User: The target is the C-terminal domain-containing protein of transcriptional coactivator p15 (PC4), from a marine sediment metagenome. The starting binder is an antibody Fv, and residues are numbered sequentially along each chain shown.
Target: MEKEKTIDSFDVSDQFRLKLHTGQFRNEERIDLRLYVIKPEGELDIPTKKGINIHSEHLDRLIQMTEKLKNI
Starting heavy and light chains: VH: QVQLQQSGPEVVKPGASVKMSCKASGYTFTDYVMHWVRQKPGQGLDWIGYIYPENGIIDYDEKFKGKATLTSDTSTSTAYMELSSLRSEDTAVYYCARDAPPPYLLGYFGYWGQGTLVTVSS VL: DIVMTQSPDSLAVSLGERVTMNCKSSQSLSIGDEDVLTVAWYQQKPGQSPKLLIYWTDELDSGVPDRFSGSGSGTDFTLTISSVQAEDVAVYYCQQVGLTFTFGGGTKLEIK

Modelled complex:
Amino acid sequence: MEKEKTIDSFDVSDQFRLKLHTGQFRNEERIDLRLYVIKPEGELDIPTKKGINIHSEHLDRLIQMTEKLKNI
Amino acid sequence: QVQLQQSGPEVVKPGASVKMSCKASGYTFTDYVMHWVRQKPGQGLDWIGYIYPENGIIDYDEKFKGKATLTSDTSTSTAYMELSSLRSEDTAVYYCARDAPPPYLLGYFGYWGQGTLVTVSS
Amino acid sequence: DIVMTQSPDSLAVSLGERVTMNCKSSQSLSIGDEDVLTVAWYQQKPGQSPKLLIYWTDELDSGVPDRFSGSGSGTDFTLTISSVQAEDVAVYYCQQVGLTFTFGGGTKLEIK
């Protein structure tokens, strides 16, 4: 395994947290953006199926893509 | 390659305790939780709980609270489960299991130990 | 607590037949507008540890033959084997993966 490193997170509601992770999967560096069910302190937040996972080589394109939202 | 090597079978009397081990290799021990699962003879699977070696977070299924105690030793990459106040119905094979990669697949047991048979007889 | 009920308890089929087995949860697990309950499927051959087949309800684990497939949502989930092979003789367990990790009672598959 490849340790996940949490880059950032924030609560999107009382029940869900959006987390941005990086880490390796099958020897590839990946970026994961995913909804987690918020759990009480002392328990692990529960990952959901709702998210995206892409190869980190696409980071610059992802940034460029999201920057376009500033011009709408 | 990921391997989970469990300690050998135990034969104990009612009322005793047993502590079994699960030695992990082929991955960074602190990167995944370690789950424990019970299988009584001829029966299905019961999730017992997990321990996360990185920070010591532990979660138990309600019916195993007070029965099972999970610990780990990061220096030896070994997870432990102690079962207390054993009764004949606790006779079972006990598995350790690790989640499949990637780490956000919590609860999907991709790797299993060979199991530890605990026999409780008078 | 969510109870996972598998059916049938056992079945016997001929080689090459299509097999469908079912797994039903006692309740759905919708949190907010999200259905967060998914199902895993495991194969356990006699004398062996369980082996993960399906995660996230319908995704094949690495190395699992593509004759296996999973589907379902809400409370009703299925495992299908499109063409049963001799090596598929096993007990199959579903597992609820949501707030906890509860297994069904199993479905035994035999070749007649």
Where does this antibody sit?

Reply: It covers a strand surface with Phe16, Phe25, Arg34, Leu35 and Val37, plus the loop from Lys39 to Lys50. The heavy chain lies over Leu44 and Pro47 and reaches Lys3 and Glu4 near the target's N-terminus; the light chain covers Phe16, Ile46 and Lys49. Structures and outcomes here are all computed: the effect of each sequence change is inferred from how a structure prediction model rates the interface, not from a measurement.

User: Take two substitutions together: heavy-chain leucine 106 to phenylalanine in CDR-H3, and light-chain leucine 99 to tyrosine in CDR-L3. Leu106 packs on the target's Pro47, and Leu99 on its Ile46. Is the pair expected to be affinity-enhancing or affinity-reducing?

Reply: Expected to be enhancing, so this candidate becomes the running best. Phe106 now reaches the target's Leu44, Ile46 and Pro47, while the backbone of Tyr99 hydrogen-bonds to Lys39. A larger aromatic at 106 probably fills the greasy loop better, though the pair came together and the credit can't be divided.

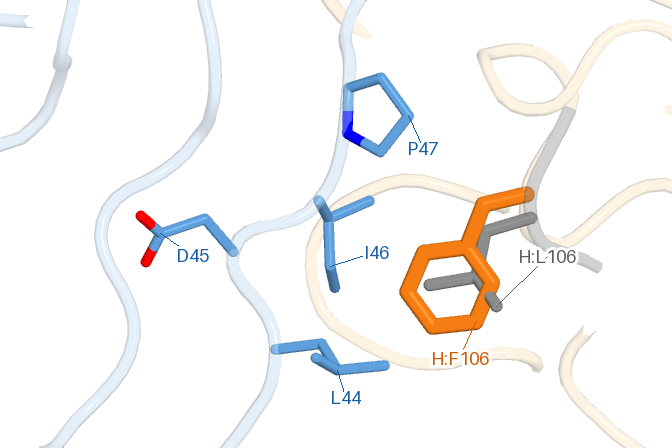
Heavy-chain leucine 106 to phenylalanine beside the target's Leu44, Asp45, Ile46 and Pro47, with the old side chain gray, the new one orange and the target blue. Here and below, any dashes link polar atoms that lie close in one sampled model; the text goes by what most predictions agree on, which may be fewer bonds.

User: Next, heavy-chain aspartate 31 to glutamate in CDR-H1 and tyrosine 52 to isoleucine in CDR-H2. Asp31 packs on the target's Lys3, Tyr52 on its Leu44. I'd be much obliged if you could tell me whether this improves the affinity of the binder for the target.

Reply: No, predicted affinity drops, and the running best stays. Both new residues keep their predecessors' contacts, but neighbouring heavy-chain Ile57 no longer packs on Leu44. Isoleucine perhaps covers less of that leucine than the broad tyrosine ring did, although the glutamate may share the blame.

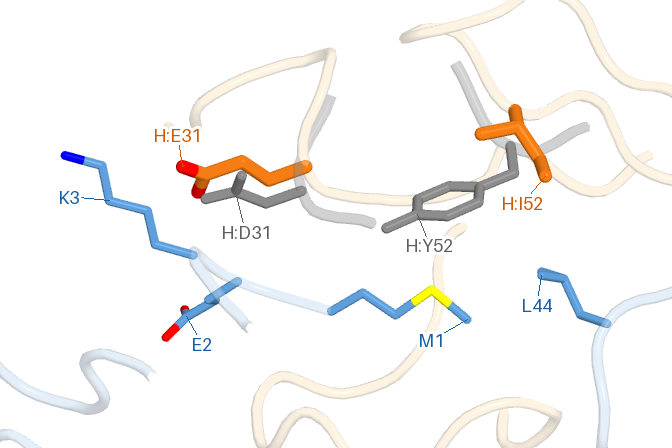
Heavy-chain aspartate 31 to glutamate and tyrosine 52 to isoleucine, near the target's Met1, Glu2, Lys3 and Leu44.

User: True or false: light-chain serine 30 to asparagine, in CDR-L1, would cost the binder some of its binding to the target? Ser30 has no lasting contact with the target.

Reply: False; binding is predicted to be retained, with no real change either way. The running best is kept. Asn30 finds no lasting contact either, which fits one small polar residue replacing another at the edge of the interface.

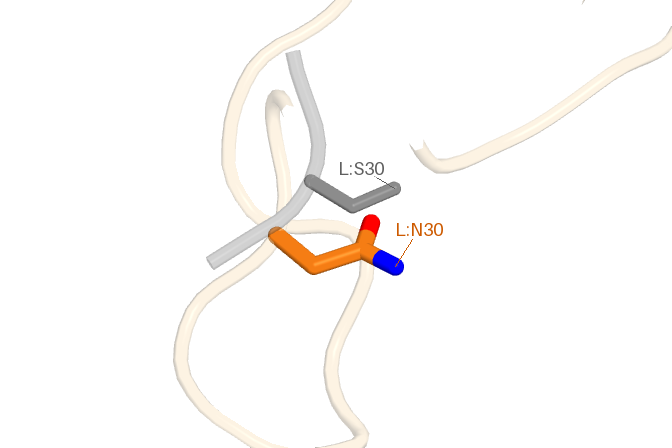
Light-chain serine 30 to asparagine, with no target residue close enough to be drawn.

User: What's the predicted binding outcome of heavy-chain valine 33 to alanine in CDR-H1 with isoleucine 57 to leucine in CDR-H2? Val33 only grazes the target's Leu44; Ile57 packs on Glu43 and Leu44.

Reply: No meaningful shift, so the candidate isn't carried forward. Ala33 still just grazes Leu44, while Leu57 keeps both contacts and adds Gly42. Leucine and isoleucine are similar in size and greasiness, which probably explains the tie, unless two small effects cancel.

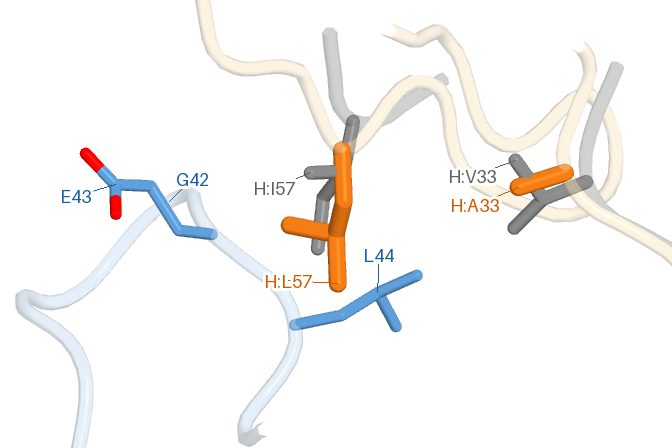
Heavy-chain isoleucine 57 to leucine and valine 33 to alanine, near the target's Gly42, Glu43 and Leu44.

User: Now heavy-chain tyrosine 104 to glutamine in CDR-H3, with light-chain isoleucine 31 to leucine in CDR-L1. In the running best, Tyr104 packs on the target's Arg34 and Asn53, and Ile31 on its Phe16. Is the pair expected to be affinity-enhancing or affinity-reducing?

Reply: Expected to be enhancing, and this candidate becomes the running best. Gln104 hydrogen-bonds to the target's Glu4 and packs on Asp32 and Arg34. Leu31 packs on Val12, Phe16 and Leu35. A polar side chain plausibly suits the charged patch and a greasy one the hydrophobic patch, but the two gains aren't separated.

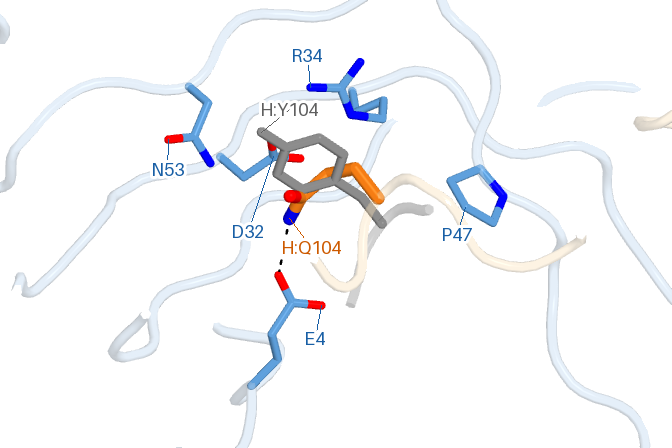
Heavy-chain tyrosine 104 to glutamine beside the target's Glu4, Asp32, Arg34, Pro47 and Asn53.

User: On that new background, consider heavy-chain phenylalanine 106 to isoleucine and light-chain glycine 98 to serine, both in third CDR loops. Phe106 packs on the target's Leu44, Ile46 and Pro47; Gly98 brushes Val37 and Ile46. I'd be grateful to know whether this improves affinity for the target.

Reply: No, predicted affinity drops by a large margin, and the running best stands. Ile106 holds only Leu44, and heavy-chain Gln104 loses its packing on Asp32 and Arg34. Ser98 touches the same residues as the glycine. The smaller side chain at 106 likely leaves the loop poorly covered, though the serine's share is unknown.

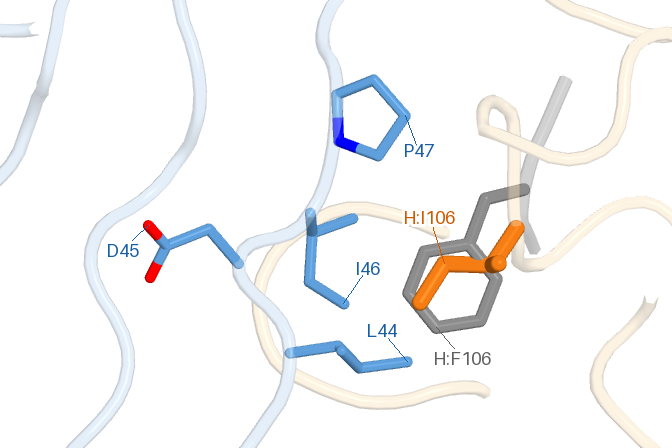
Heavy-chain phenylalanine 106 to isoleucine near the target's Leu44, Asp45, Ile46 and Pro47.

User: True or false: heavy-chain proline 103 to glycine in CDR-H3, together with light-chain leucine 31 to phenylalanine in CDR-L1, would cost the binder some of its binding? Pro103 packs on the target's Glu4, and Leu31 on Val12, Phe16 and Leu35.

Reply: True; much of the binding is predicted to be lost, and the candidate is dropped. Gly103 makes only glancing contacts, and Phe31 keeps Phe16 but not Val12 or Leu35. Heavy-chain Gln104 also trades its bond with Glu4 for one with Arg34. Glycine's lack of a side chain may loosen CDR-H3, but either substitution could be responsible.

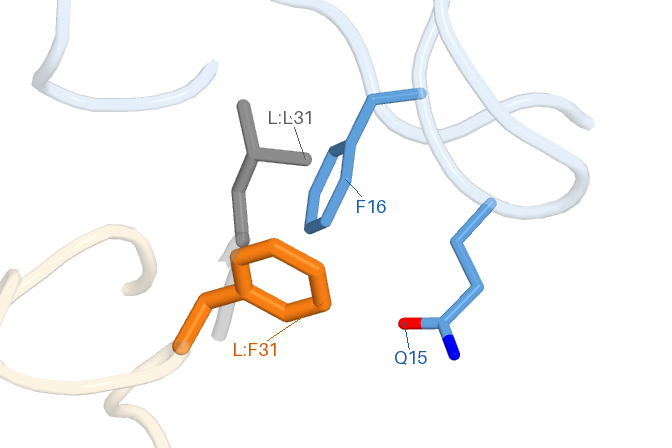
Light-chain leucine 31 to phenylalanine near the target's Gln15 and Phe16, with the old binder laid onto the new pose.

User: What's the predicted binding outcome of light-chain phenylalanine 101 to methionine in CDR-L3? Phe101 packs on the target's Ile46.

Reply: A reduction, leaving the running best unchanged. Met101 merely grazes Ile46, and light-chain Leu31 loses Val12 and Leu35. This substitution stands alone, so the loss belongs to it; a flexible methionine probably covers Ile46 less well than the aromatic ring.

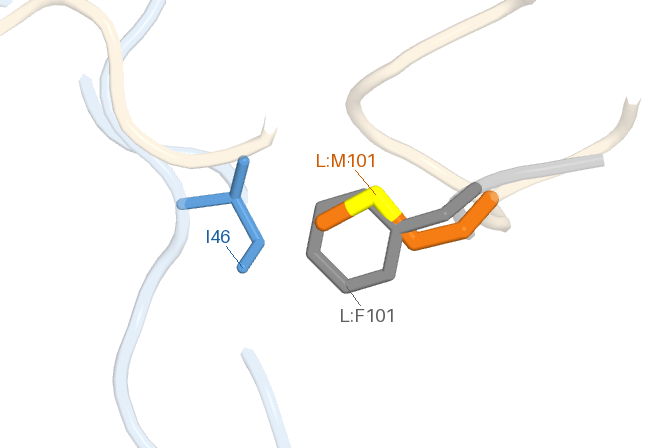
Light-chain phenylalanine 101 to methionine beside the target's Ile46.

User: Is heavy-chain isoleucine 57 to glutamate, in CDR-H2, expected to be affinity-enhancing or affinity-reducing? Ile57 packs on the target's Glu43 and Leu44.

Reply: Expected to be reducing, so it isn't kept. Glu57 packs on Gly42 and Leu44 but no longer on Glu43, and light-chain Leu31 again loses Val12 and Leu35. Being the only substitution, it carries the loss: a negative charge is likely a poor fit beside Glu43 and a greasy leucine.

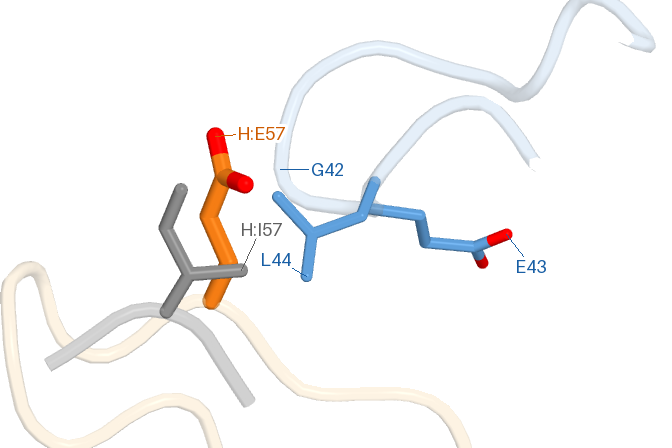
Heavy-chain isoleucine 57 to glutamate near the target's Gly42, Glu43 and Leu44.

User: Would light-chain leucine 29 to lysine with leucine 31 to valine, both in CDR-L1, improve the binder's affinity for the target? Leu29 packs on the target's Phe16; Leu31 packs on Val12, Phe16 and Leu35.

Reply: No, predicted affinity drops, and the running best holds. Lys29 only skims Gln15 and Phe16, and Val31 keeps Phe16 and Leu35 but gives up Val12. Both changes reduce greasy contact here, which probably matters, but their shares can't be told apart.

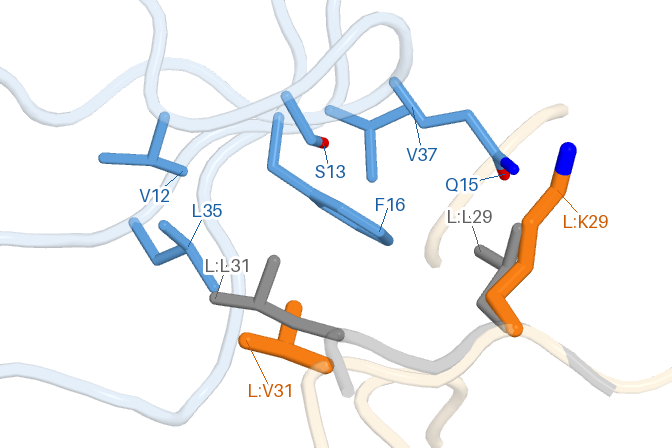
Light-chain leucine 31 to valine and leucine 29 to lysine, near the target's Val12, Ser13, Gln15, Phe16, Leu35 and Val37.

User: True or false: heavy-chain aspartate 59 to glutamate, in CDR-H2, would cost the binder some of its binding? Asp59 packs on the target's Glu43, despite their like charges.

Reply: False; it is predicted to gain binding, and this candidate becomes the running best. Glu59 stays close to Glu43 but also forms a salt bridge with the target's Lys39. With nothing else changed, the gain is its own, and the longer acidic side chain's reach to that lysine is the likely reason.

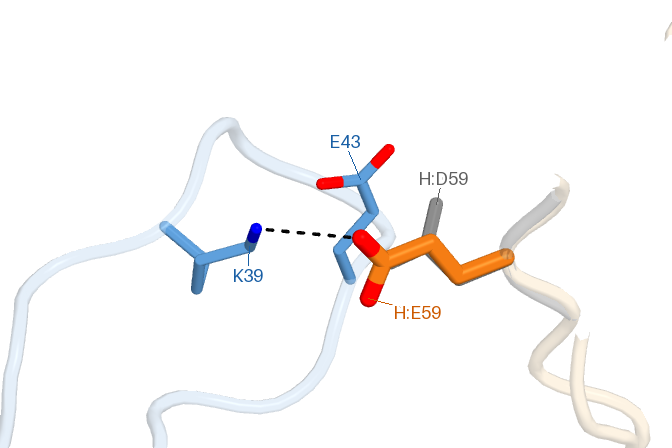
Heavy-chain aspartate 59 to glutamate beside the target's Lys39 and Glu43.

User: What's the predicted outcome of heavy-chain isoleucine 57 to histidine in CDR-H2 with light-chain serine 30 to tyrosine in CDR-L1? Ile57 packs on the target's Glu43 and Leu44; Ser30 now brushes Gln15 and Phe16.

Reply: A large reduction, so the running best remains. His57 packs only on Gly42, while Tyr30 does no more than the serine did. The polar histidine probably gives up greasy cover over Leu44, though the bulky tyrosine may also contribute.

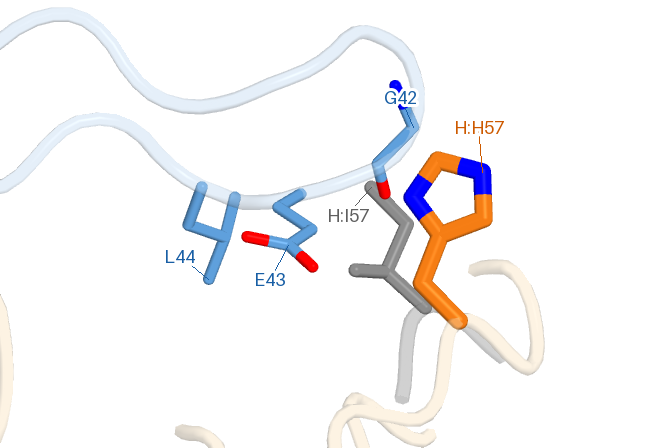
Heavy-chain isoleucine 57 to histidine near the target's Gly42, Glu43 and Leu44.

User: Is heavy-chain glutamate 54 to glutamine in CDR-H2, with light-chain aspartate 35 to glutamine in CDR-L1, expected to be affinity-enhancing or affinity-reducing? Glu54 packs on and forms a salt bridge with the target's Lys3; Asp35 grazes Lys50.

Reply: Expected to be neither, and the running best is unchanged. Gln54, lacking the charge, has no lasting contact with the target, and Gln35 still grazes Lys50. The contacts don't explain why losing a salt bridge costs so little; perhaps the bridge to Lys3 contributes little, or the other substitution offsets it.

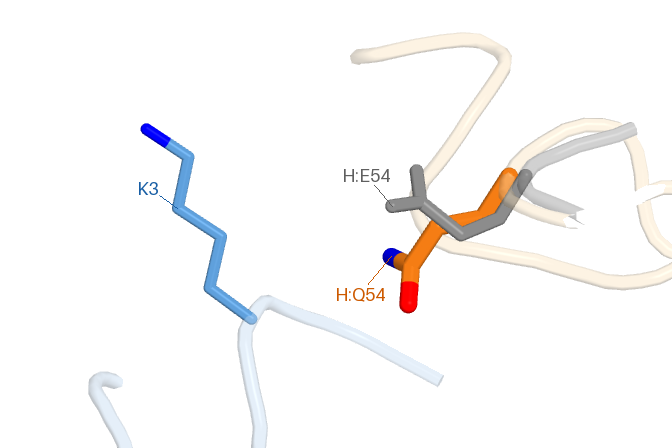
Heavy-chain glutamate 54 to glutamine beside the target's Lys3.

User: Does light-chain aspartate 35 to arginine in CDR-L1, with tyrosine 99 to phenylalanine in CDR-L3, improve affinity for the target? Asp35 grazes the target's Lys50. Tyr99 hydrogen-bonds to Gln15 and, through its backbone, to Lys39.

Reply: No, predicted affinity is steady, and the candidate isn't carried forward. Arg35 still grazes Lys50. Phe99 keeps the backbone bond, loses Gln15 and packs on Val37. Greasy contact may make up for the missing hydroxyl, although the arginine could be masking a small effect.

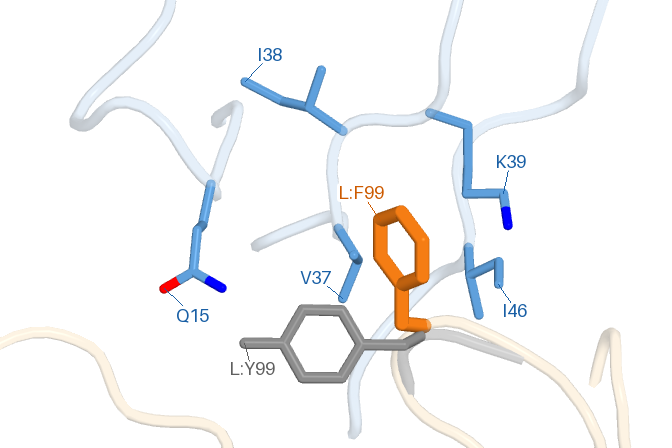
Light-chain tyrosine 99 to phenylalanine near the target's Gln15, Val37, Ile38, Lys39 and Ile46.

User: True or false: heavy-chain tyrosine 50 to isoleucine in CDR-H2, with proline 103 to leucine in CDR-H3, would cost the binder some of its binding? Tyr50 packs on the target's Leu44 and hydrogen-bonds to its backbone; Pro103 packs on Glu4.

Reply: True, binding is predicted to be lost, and the running best stays. Ile50 barely meets Leu44 and can't form the side-chain hydrogen bond. Leu103 still packs on Glu4, but heavy-chain Glu59 gives up Lys39 for the backbone of Leu44. Losing the tyrosine is the likelier cause, though not an isolated one.

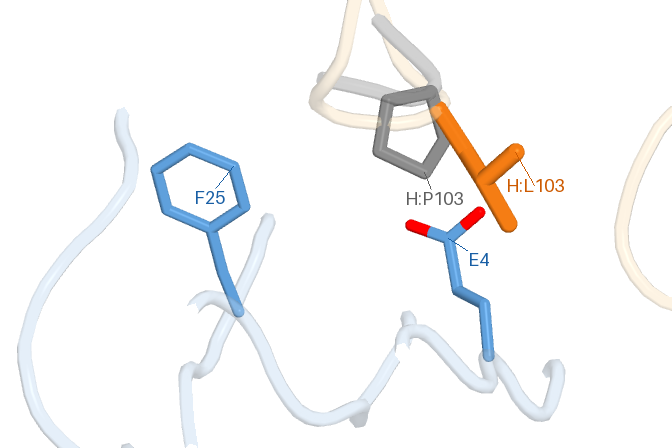
Heavy-chain proline 103 to leucine near the target's Glu4 and Phe25.

User: What's the predicted outcome of heavy-chain tyrosine 52 to phenylalanine with isoleucine 58 to leucine, both in CDR-H2? Tyr52 packs on the target's Leu44; Ile58 grazes Gly42 and Glu43.

Reply: No meaningful shift, so the running best is retained. Phe52 still packs on Leu44, and Leu58 grazes the same two residues. Keeping an aromatic ring over Leu44 probably preserves what matters at 52, with the hydroxyl contributing little.

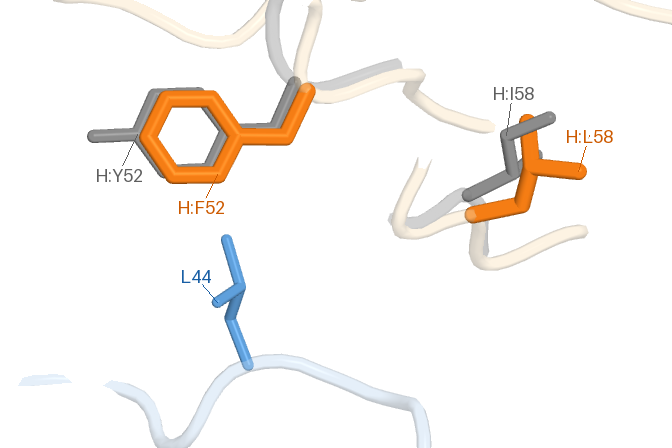
Heavy-chain tyrosine 52 to phenylalanine and isoleucine 58 to leucine, near the target's Leu44.

User: Is heavy-chain phenylalanine 106 to isoleucine, this time with light-chain serine 30 to asparagine, expected to be affinity-enhancing or affinity-reducing? Phe106 packs on the target's Leu44, Ile46 and Pro47; Ser30 brushes Gln15 and Phe16.

Reply: Expected to be reducing, and the running best stands. Ile106 keeps Leu44 and Pro47 but loses Ile46, and heavy-chain Gln104 loses Glu4, Asp32 and Arg34. Asn30 behaves like the serine, and it made no difference alone on an earlier background, so the smaller residue at 106 is the likely culprit.

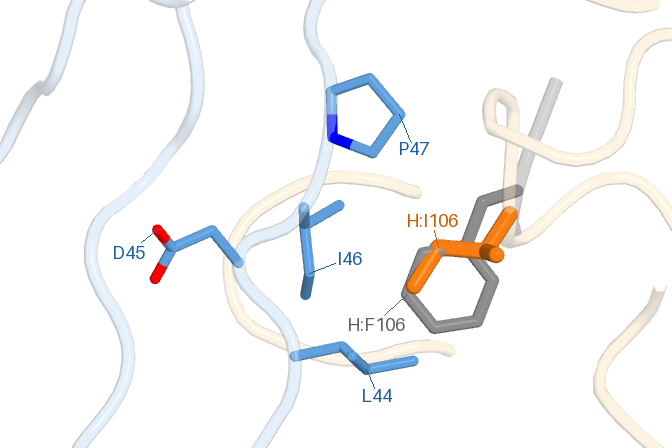
Heavy-chain phenylalanine 106 to isoleucine near the target's Leu44, Asp45, Ile46 and Pro47.

User: Would heavy-chain tyrosine 52 to isoleucine in CDR-H2, with light-chain tyrosine 99 to glutamate in CDR-L3, improve affinity? Tyr52 packs on the target's Leu44; Tyr99 bonds to Gln15 and, through its backbone, to Lys39.

Reply: No, predicted affinity drops, so the candidate is set aside. Ile52 still packs on Leu44, and Glu99 keeps both hydrogen bonds, but heavy-chain Ile57 loses Leu44 and light-chain Leu31 loses Val12. Losing the aromatic at 52 is a plausible cause; the charge at 99 may add to it.

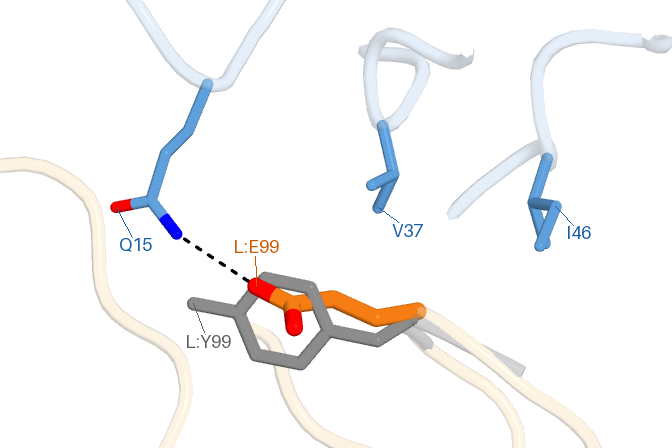
Light-chain tyrosine 99 to glutamate near the target's Gln15, Val37 and Ile46.

User: Which design ends up best?

Reply: The one carrying heavy-chain Glu59, Gln104 and Phe106 with light-chain Leu31 and Tyr99. It is predicted to be far better than the start, though whether it really binds is unknown.
Final heavy and light chains: VH: QVQLQQSGPEVVKPGASVKMSCKASGYTFTDYVMHWVRQKPGQGLDWIGYIYPENGIIEYDEKFKGKATLTSDTSTSTAYMELSSLRSEDTAVYYCARDAPPPQLFGYFGYWGQGTLVTVSS VL: DIVMTQSPDSLAVSLGERVTMNCKSSQSLSLGDEDVLTVAWYQQKPGQSPKLLIYWTDELDSGVPDRFSGSGSGTDFTLTISSVQAEDVAVYYCQQVGYTFTFGGGTKLEIK

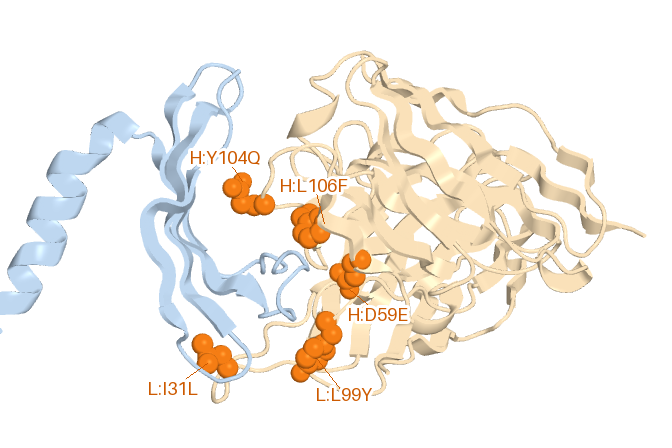
The whole final complex, target pale blue and binder pale orange, with side chains that differ from the start as orange spheres.

User: So what does this target want from a binder?

Reply: The predictions favor greasy, well-filled cover over the target's Leu44, Ile46 and Pro47. On the heavy chain, that means phenylalanine at 106 rather than isoleucine, an aromatic at 52, and isoleucine or leucine at 57, where glutamate alone does harm and histidine came with a large loss. Tyrosine at 50 looks worth keeping, though its replacement was never tested alone.

On the light chain, phenylalanine at 101 suits Ile46. Leucines at 29 and 31 appear to suit the patch around Phe16, but every change there came with another. Position 99 tolerates tyrosine or phenylalanine; glutamate is doubtful.

Charge helps where it finds a partner: heavy-chain Glu59 with Lys39 is the clearest case. The bridge from heavy-chain Glu54 to Lys3 seems dispensable, with some doubt. Glutamine at heavy-chain 104 seems to suit Glu4, Asp32 and Arg34. Proline at 103 is the cautious choice, since both glycine and leucine arrived with losses, neither in isolation. What to avoid, above all, is shrinking the aromatics over the Leu44 to Pro47 loop or putting an acid at heavy-chain 57, beside Glu43.